Biochemist: The target is a polyhydroxyalkanoic acid system protein from Thermotogae: MKELSVIIEHTLGIEEAIKRLNKKIEELKSEYEGKFALDSTWEDDSLRFRLKAAGMKTEGSVKFADSTVTLSGKLPLTLAAFRGRIESTLRAELLKVLCDCD

The starting binder is a nanobody: AVQLQASGGGFVQPGGSLRLSCAASGFRFRLYGMGWFRQAPGKEREFVSAIKGISGTPYYADSVKGRFTISRDNSKNTVYLQMNSLRAEDTATYYCAASNSQNVGPDDFKYWGQGTQVTVSS

The predicted pose of the binder on its target:
């Protein structure tokens, strides 16, 4: 398993960051229903997850704080060559969710 | 330690109303899903209603839709079940439950209270 980590700074505060990411997760579950399985559980301010898609399993956590969100995960070795691209994509999507934009 | 304290049960005539309360402690209440289950003597426990943590989205068993309303007050760490138009078949011990999963299906509840008795009889 190859480790990945993405840290996003934000100005939302922890409550709003949780609310926005939860809403995005619910939207993705609805949009891609039947194409992946996602189990997630809260441990304090961290959301632990297990994702199964296309025969592959990934696990990790999302830690929420007042000014940061940290996504940590493990990639199957079959995806290790794509770690950089995966991290860049995750960073871009998380920045969109956590942006204090009008 | 997770603690769930259900209350508000009692005797009521058919067509009457009761409001159940469940006070919670020992976890981040606003993040957890909350639910109500019931069990009549000699029957298996059945799902009644659930409410998601963050979104507050409610879910109901078909047998109670339109009659029961689940709600939560995050400032008091309490979930409620307003039961209207009660029927004899609603007679059961009602249990409050909690889930740290973002799913609130019947199998996702890990923490349970002691229950409160509801009896609907003429």
């Amino acid at each position: 398993m190859k480790e990945l980590s993405v840290i996003i700074e934000h100005t939302l505060g922890i409550e709003e960051a949780i609310k926005r990411l939860n809403k995005k997760i619910e939207e993705l579950k609805s949009e891609y229903e039947g194409k992946f399985a996602l189990d997630s559980t809260w441990e304090d301010d961290s959301l632990r997850f297990r994702l199964k898609a296309a025969g592959m399993k990934t696990e990790g956590s999302v830690k929420f704080a007042d000014s940061t969100v940290t996504l940590s995960g493990k990639l199957p070795l079959t995806l290790a060559a794509f770690r950089g691209r995966i991290e860049s994509t995750l960073r871009a999507e998380l920045l969109k969710v956590l942006c204090d934009c009008d | 330690a997770v603690q769930l304290q259900a209350s508000g049960g009692g005797f009521v005539q058919p067509g009457g109303s009761l409001r159940l309360s469940c006070a919670a402690s020992g976890f981040r209440f606003r993040l957890y899903g909350m639910g109500w289950f019931r069990q009549a003597p000699g029957k298996e426990r059945e799902f009644v209603s659930a409410i998601k943590g963050i979104s507050g989205t409610p879910y109901y068993a078909d047998s109670v839709k339109g009659r029961f309303t689940i709600s939560r007050d995050n400032s008091k760490n309490t979930v409620y079940l307003q039961m209207n138009s009660l029927r004899a078949e609603d007679t059961a011990t009602y249990y409050c439950a909690a889930s740290n999963s973002q799913n609130v299906g019947p199998d996702d509840f890990k923490y349970w209270g002691q229950g409160t008795q509801v009896t609907v009889s003429s």

Where do they meet?

Structural biologist: Numbering each chain sequentially, the binder's L31 in CDR1 and I54 in CDR2 cover a hydrophobic patch at target I18 and W42. CDR3 runs along the target strand S40 to W42, and binder R28, R30 and K52 form salt bridges with target D45, E15 and E26, respectively. All structures and outcomes here come from computational prediction, with nothing measured.

Biochemist: The first trial is N100H. Binder N100 rests on target T41 and hydrogen-bonds to the W42 backbone. Where does the variant stand against the start?

Structural biologist: Far behind in predicted binding, with no reliable pose. The ring may be too bulky where the two backbones pair.

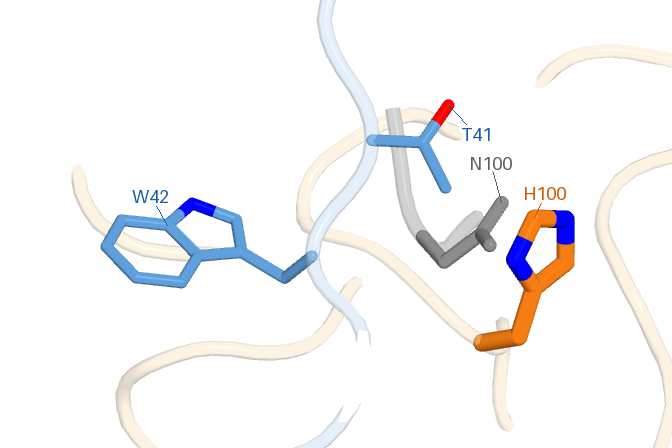
N100H beside target T41 and W42, with the old side chain gray, the new one orange and target residues blue. Throughout, dashed lines are the polar contacts of just the one model drawn; only those that persist from model to model count as bonds in the text.

Biochemist: Binder L31 lies against target I18 and W42. Does L31Y strengthen predicted binding?

Structural biologist: No, predicted binding gets weaker. The placement becomes uncertain, perhaps because tyrosine is too large for leucine's space.

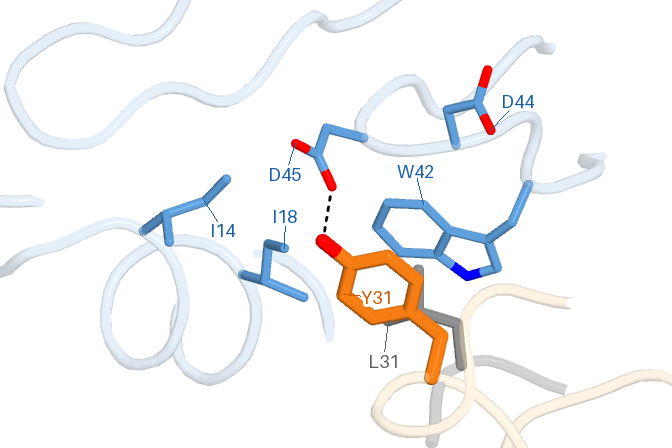
L31Y with target I18, W42 and nearby residues.

Biochemist: Would R28Y, replacing the partner of target D45, be a gain or a loss?

Structural biologist: A large predicted loss. No dependable pose emerges, and losing the charge pair is a plausible cause.

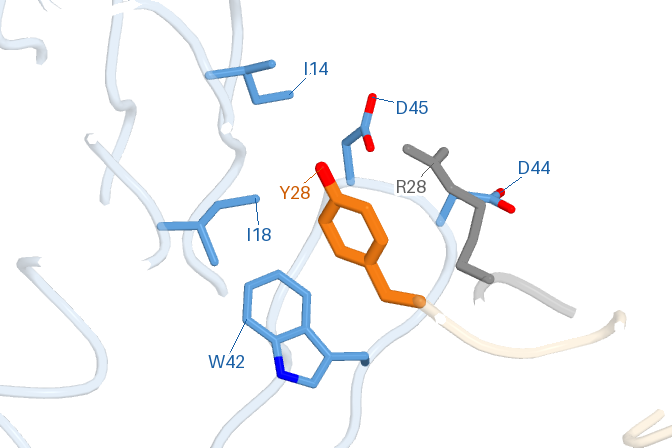
R28Y with target residues including D44 and D45.

Biochemist: In CDR3, S101 only grazes target S40 and T41. Would S101P make a stronger or weaker candidate?

Structural biologist: Much weaker, the prediction suggests, and without a settled pose. Proline restricts the backbone and lacks an amide hydrogen, which could disturb the neighboring strand pairing.

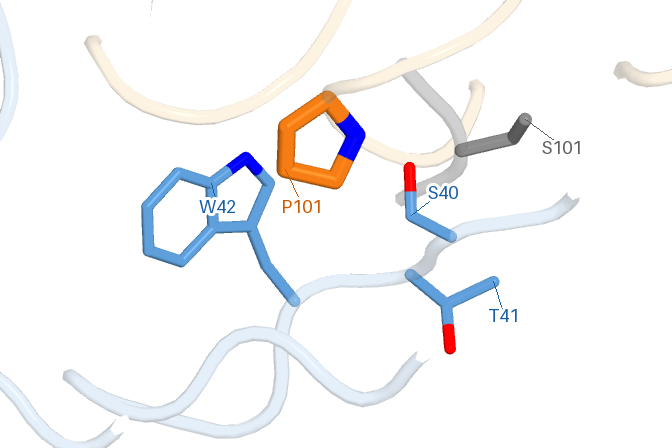
S101P laid onto the earlier design's pose, with target S40, T41 and W42.

Biochemist: Is S101T, at that same light contact, a gain-of-affinity substitution?

Structural biologist: No, it reduces predicted affinity. The binding geometry is unclear, though threonine's branch may hinder the loop.

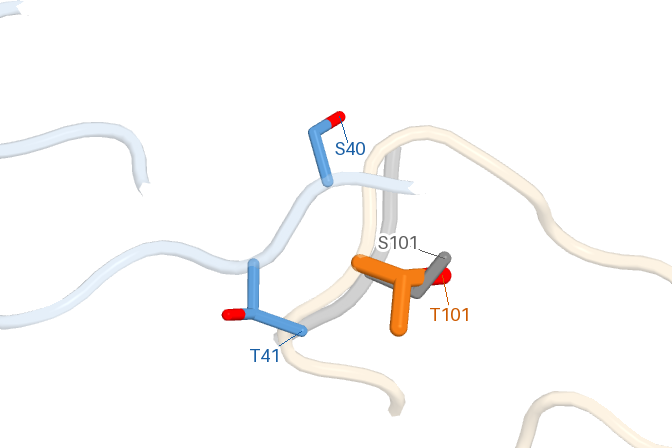
S101T beside target S40 and T41.

Biochemist: And where does S101L, replacing that serine with leucine, stand?

Structural biologist: Behind the start in the prediction, again with no trustworthy placement. All three replacements suggest that this position prefers a small, adaptable residue.

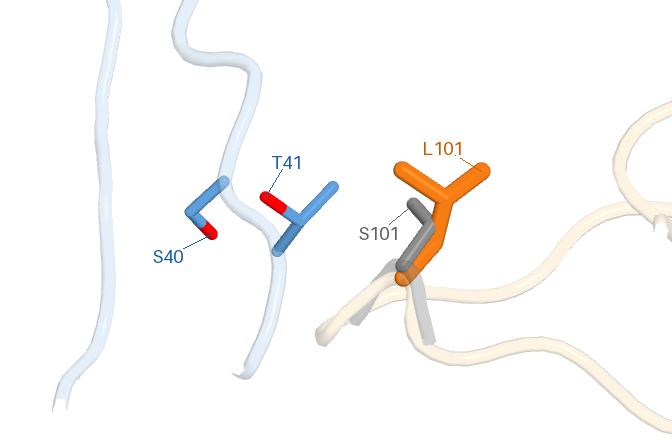
S101L beside target S40 and T41.

Biochemist: Binder Q102 hydrogen-bonds to target N22 and S40 and touches L47. Does Q102M strengthen modelled binding?

Structural biologist: Yes, modelled binding strengthens, and this becomes the running best. Methionine contacts target I25, S40 and L47 and keeps the backbone bond to S40. A flexible, nonpolar chain probably suits this partly hydrophobic spot better than an amide.

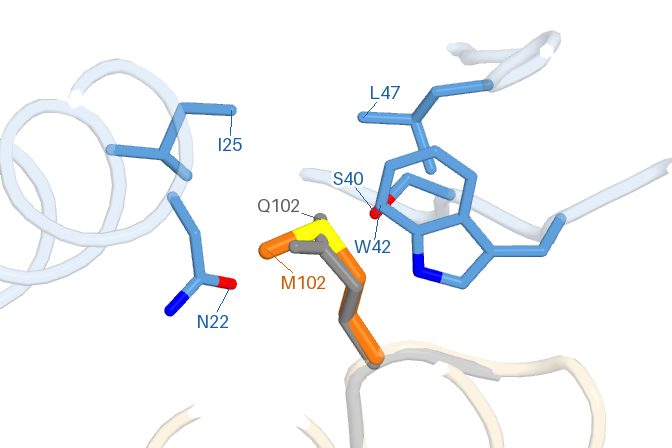
Q102M among target N22, I25, S40, W42 and L47.

Biochemist: Binder R28 now pairs with both target E15 and D45. Is R28P a gain or a loss?

Structural biologist: A predicted loss. Proline makes no lasting contact. As with tyrosine, the missing positive charge probably matters beside these acids.

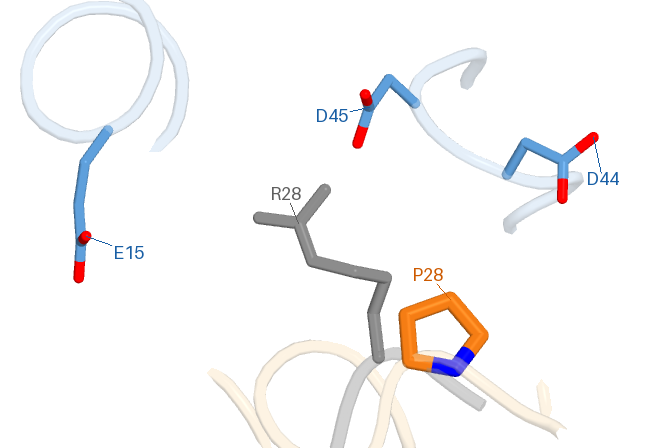
R28P near target E15, D44 and D45.

Biochemist: With M102 in place, binder S101 brushes target D39, S40 and T41. Would S101T be stronger or weaker here?

Structural biologist: Weaker, as computed. Threonine still brushes S40 and T41, but binder N100 loses a hydrogen bond to the target W42 backbone, and M102 loses its backbone bond to S40. Serine seems to help by keeping its neighbors aligned.

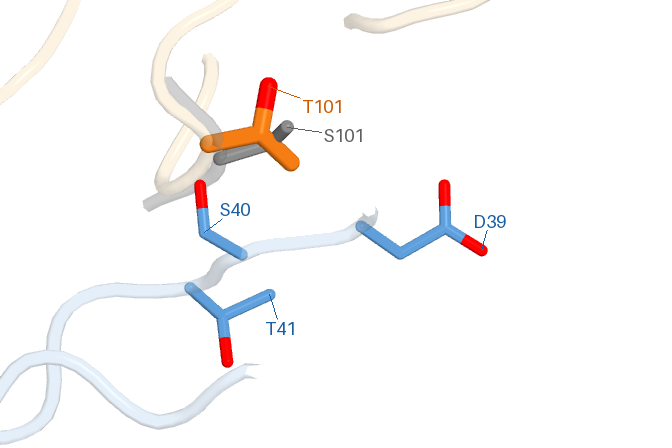
S101T with target D39, S40 and T41.

Biochemist: In CDR1, R30 forms a salt bridge with target E15. Is R30F a gain-of-affinity substitution?

Structural biologist: Yes, predicted affinity improves, and F30 joins M102 in the running best. The ring lies on target I18 and K19. Extending the hydrophobic contact along the helix apparently outweighs the salt bridge.

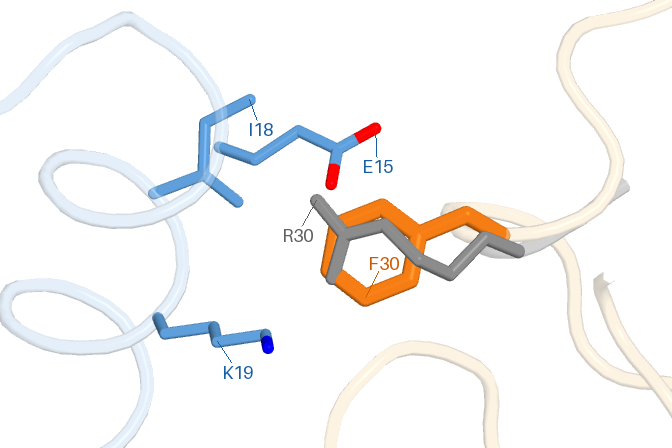
R30F with target E15, I18 and K19.

Biochemist: Binder N100 now leans on target W42 while bonding to its backbone. Where does N100F stand relative to the running best?

Structural biologist: Far behind in predicted binding, with no convincing pose. Phenylalanine adds bulk and has no side-chain group to donate a hydrogen bond, and either could be responsible.

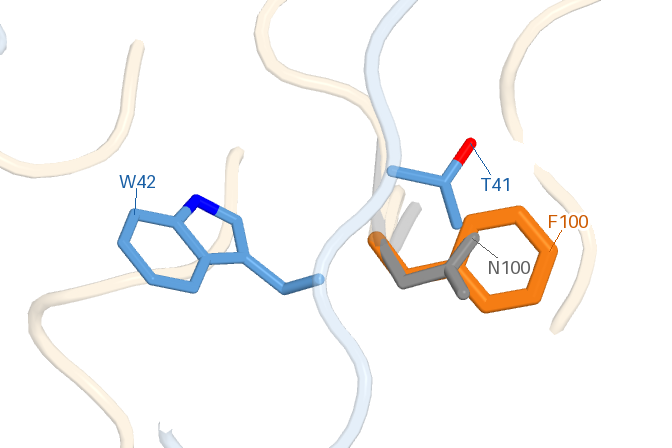
N100F beside target T41 and W42.

Biochemist: Binder I54 sits against target I18, K19, N22 and W42. Does I54Y strengthen predicted binding?

Structural biologist: No, it is predicted to get much weaker. Tyrosine keeps the three helix contacts but loses W42. Its flat ring probably cannot fill the space between helix and strand as isoleucine does.

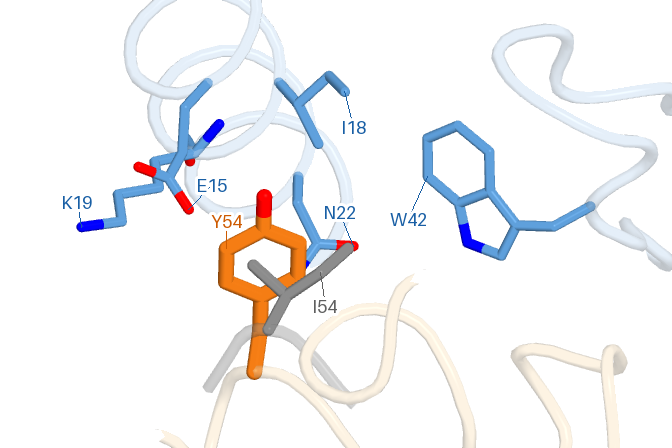
I54Y among target E15, I18, K19, N22 and W42.

Biochemist: Would F30I, replacing the ring on target I18 and K19, be a gain or a loss?

Structural biologist: A computed loss. Isoleucine finds no stable contact, and binder I54 loses touch with target W42. Hydrophobicity alone seems insufficient without the ring's reach.

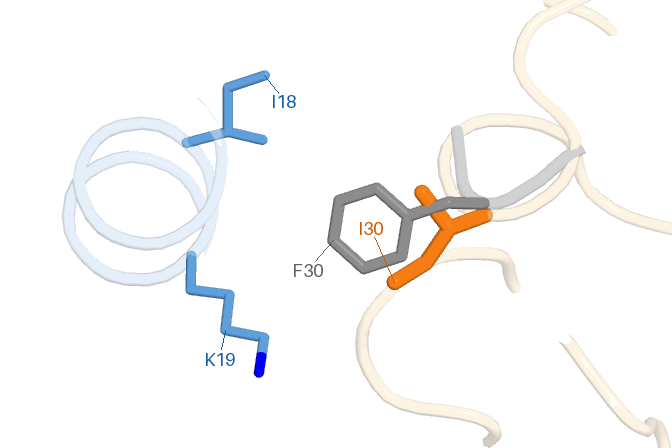
F30I near target I18 and K19.

Biochemist: N100L changes the asparagine bonded to target W42. Is that a stronger or weaker candidate?

Structural biologist: Much weaker, by prediction. Leucine touches target T41 and preserves the bond between backbones at W42, but the side-chain hydrogen bond and the packing against W42 disappear. Since leucine is similar in size, this points to the amide itself, whose geometry histidine would not reproduce either.

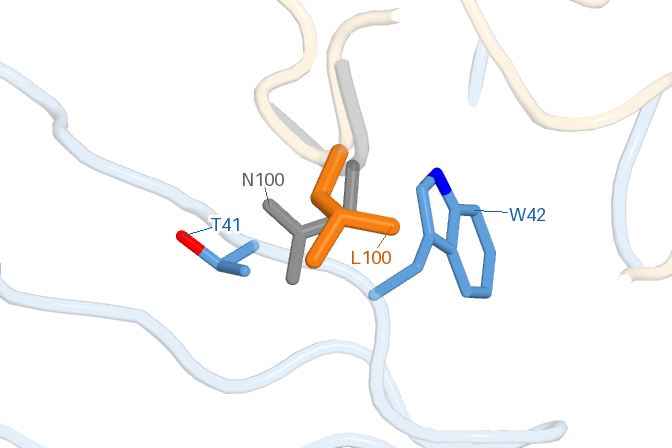
N100L beside target T41 and W42.

Biochemist: In CDR1, Y32 makes only glancing contact with target W42. Does Y32S raise expected affinity?

Structural biologist: No, expected affinity falls sharply, and the pose is unresolved. That slight contact does not explain it; the ring may support the binder's own loops.

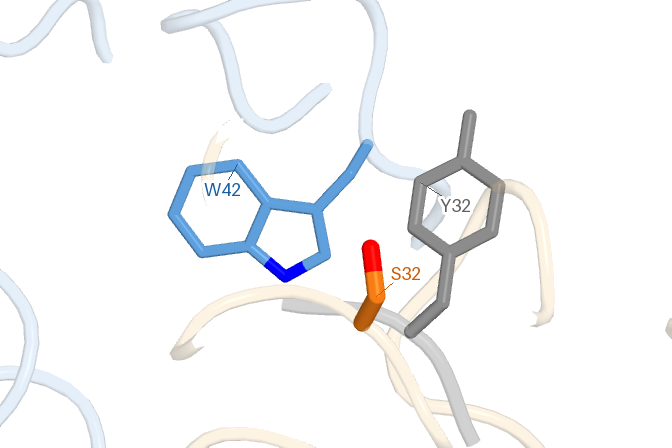
Y32S near target W42.

Biochemist: In CDR2, S55 just reaches target N22. Where does S55A stand?

Structural biologist: About level with the running best in the prediction, so S55 stays. Alanine makes the same faint contact, suggesting that the hydroxyl contributes little.

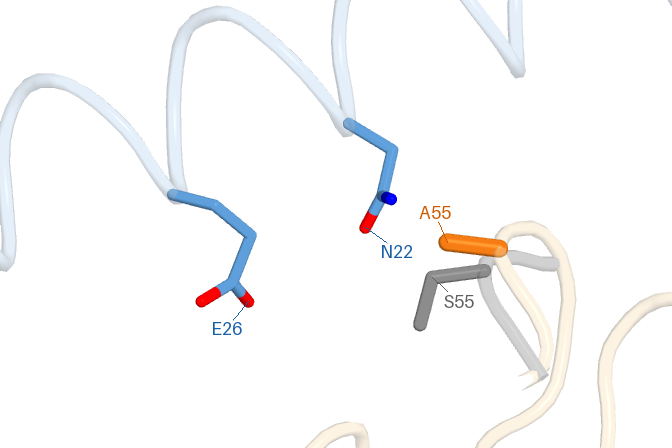
S55A near target N22 and E26.

Biochemist: Does I54N, at the contact with target I18, K19, N22 and W42, strengthen modelled binding?

Structural biologist: No, modelled binding gets far weaker, with no well-defined placement. A polar amide is probably a poor cover for I18 and W42. Taken with tyrosine, it suggests that both shape and hydrophobicity matter.

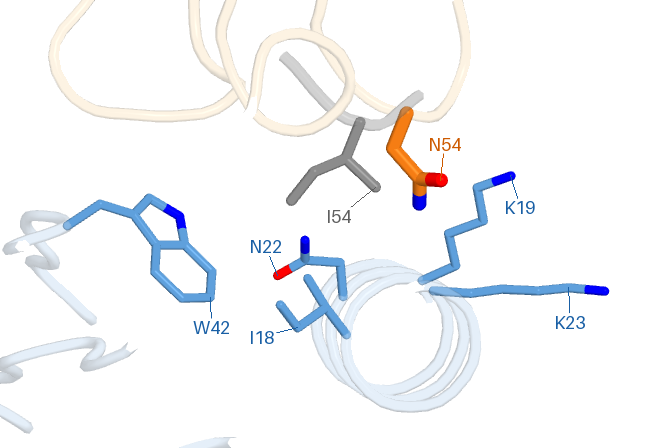
I54N among target I18, K19, N22, K23 and W42.

Biochemist: F30A puts a methyl group in place of the ring on target I18 and K19. A gain or a loss?

Structural biologist: A predicted loss. Like isoleucine, alanine has no persistent contact, presumably because it falls short of the helix.

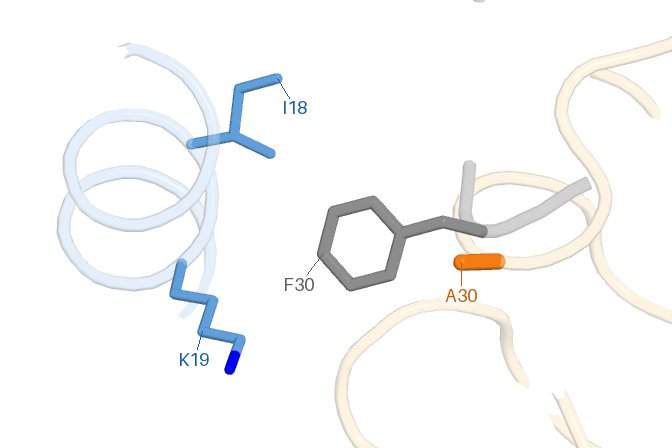
F30A near target I18 and K19.

Biochemist: In CDR3, D108 has no consistent target contact. Would D108R make a stronger or weaker candidate?

Structural biologist: Stronger, the prediction suggests, and it is kept. Arginine forms a salt bridge with target D39. Binder N103 gains contact with D39 and a hydrogen bond to the target L38 backbone, while binder M102 trades packing against target S40 for W42. Reversing the charge likely draws the loop toward this acidic part of the strand.

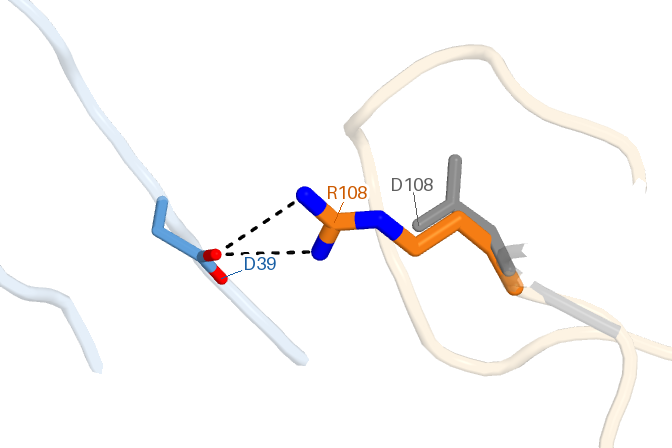
D108R with target D39.

Biochemist: Which design is best overall?

Structural biologist: The one carrying R30F/Q102M/D108R, which is predicted to bind far better than the start and has a confidently modelled interface: AVQLQASGGGFVQPGGSLRLSCAASGFRFFLYGMGWFRQAPGKEREFVSAIKGISGTPYYADSVKGRFTISRDNSKNTVYLQMNSLRAEDTATYYCAASNSMNVGPDRFKYWGQGTQVTVSS

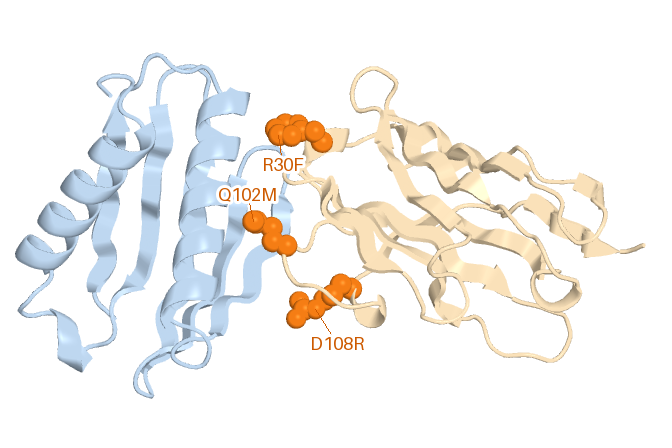
The final complex, with the target pale blue, the binder pale orange and the R30F/Q102M/D108R side chains as orange spheres.

Biochemist: So what does this target want from a binder?

Structural biologist: The predictions favor well-fitted nonpolar side chains over target I18, W42 and L47: leucine at binder position 31, isoleucine at 54, methionine at 102 and a phenylalanine reaching the helix from 30. Along the target strand, they favor backbone pairing supported by the binder's N100 amide and small S101, with N103 adding hydrogen bonds. Around these, positive binder residues meet target acids: R28 with D45, R108 with D39 and the untested K52 with E26.

They argue against tyrosine at binder position 31 or 54, a polar residue at 54, short side chains at 30 and removing the charge at 28. They also favor leaving N100, S101 and Y32 alone, even though the last two hardly contact the target.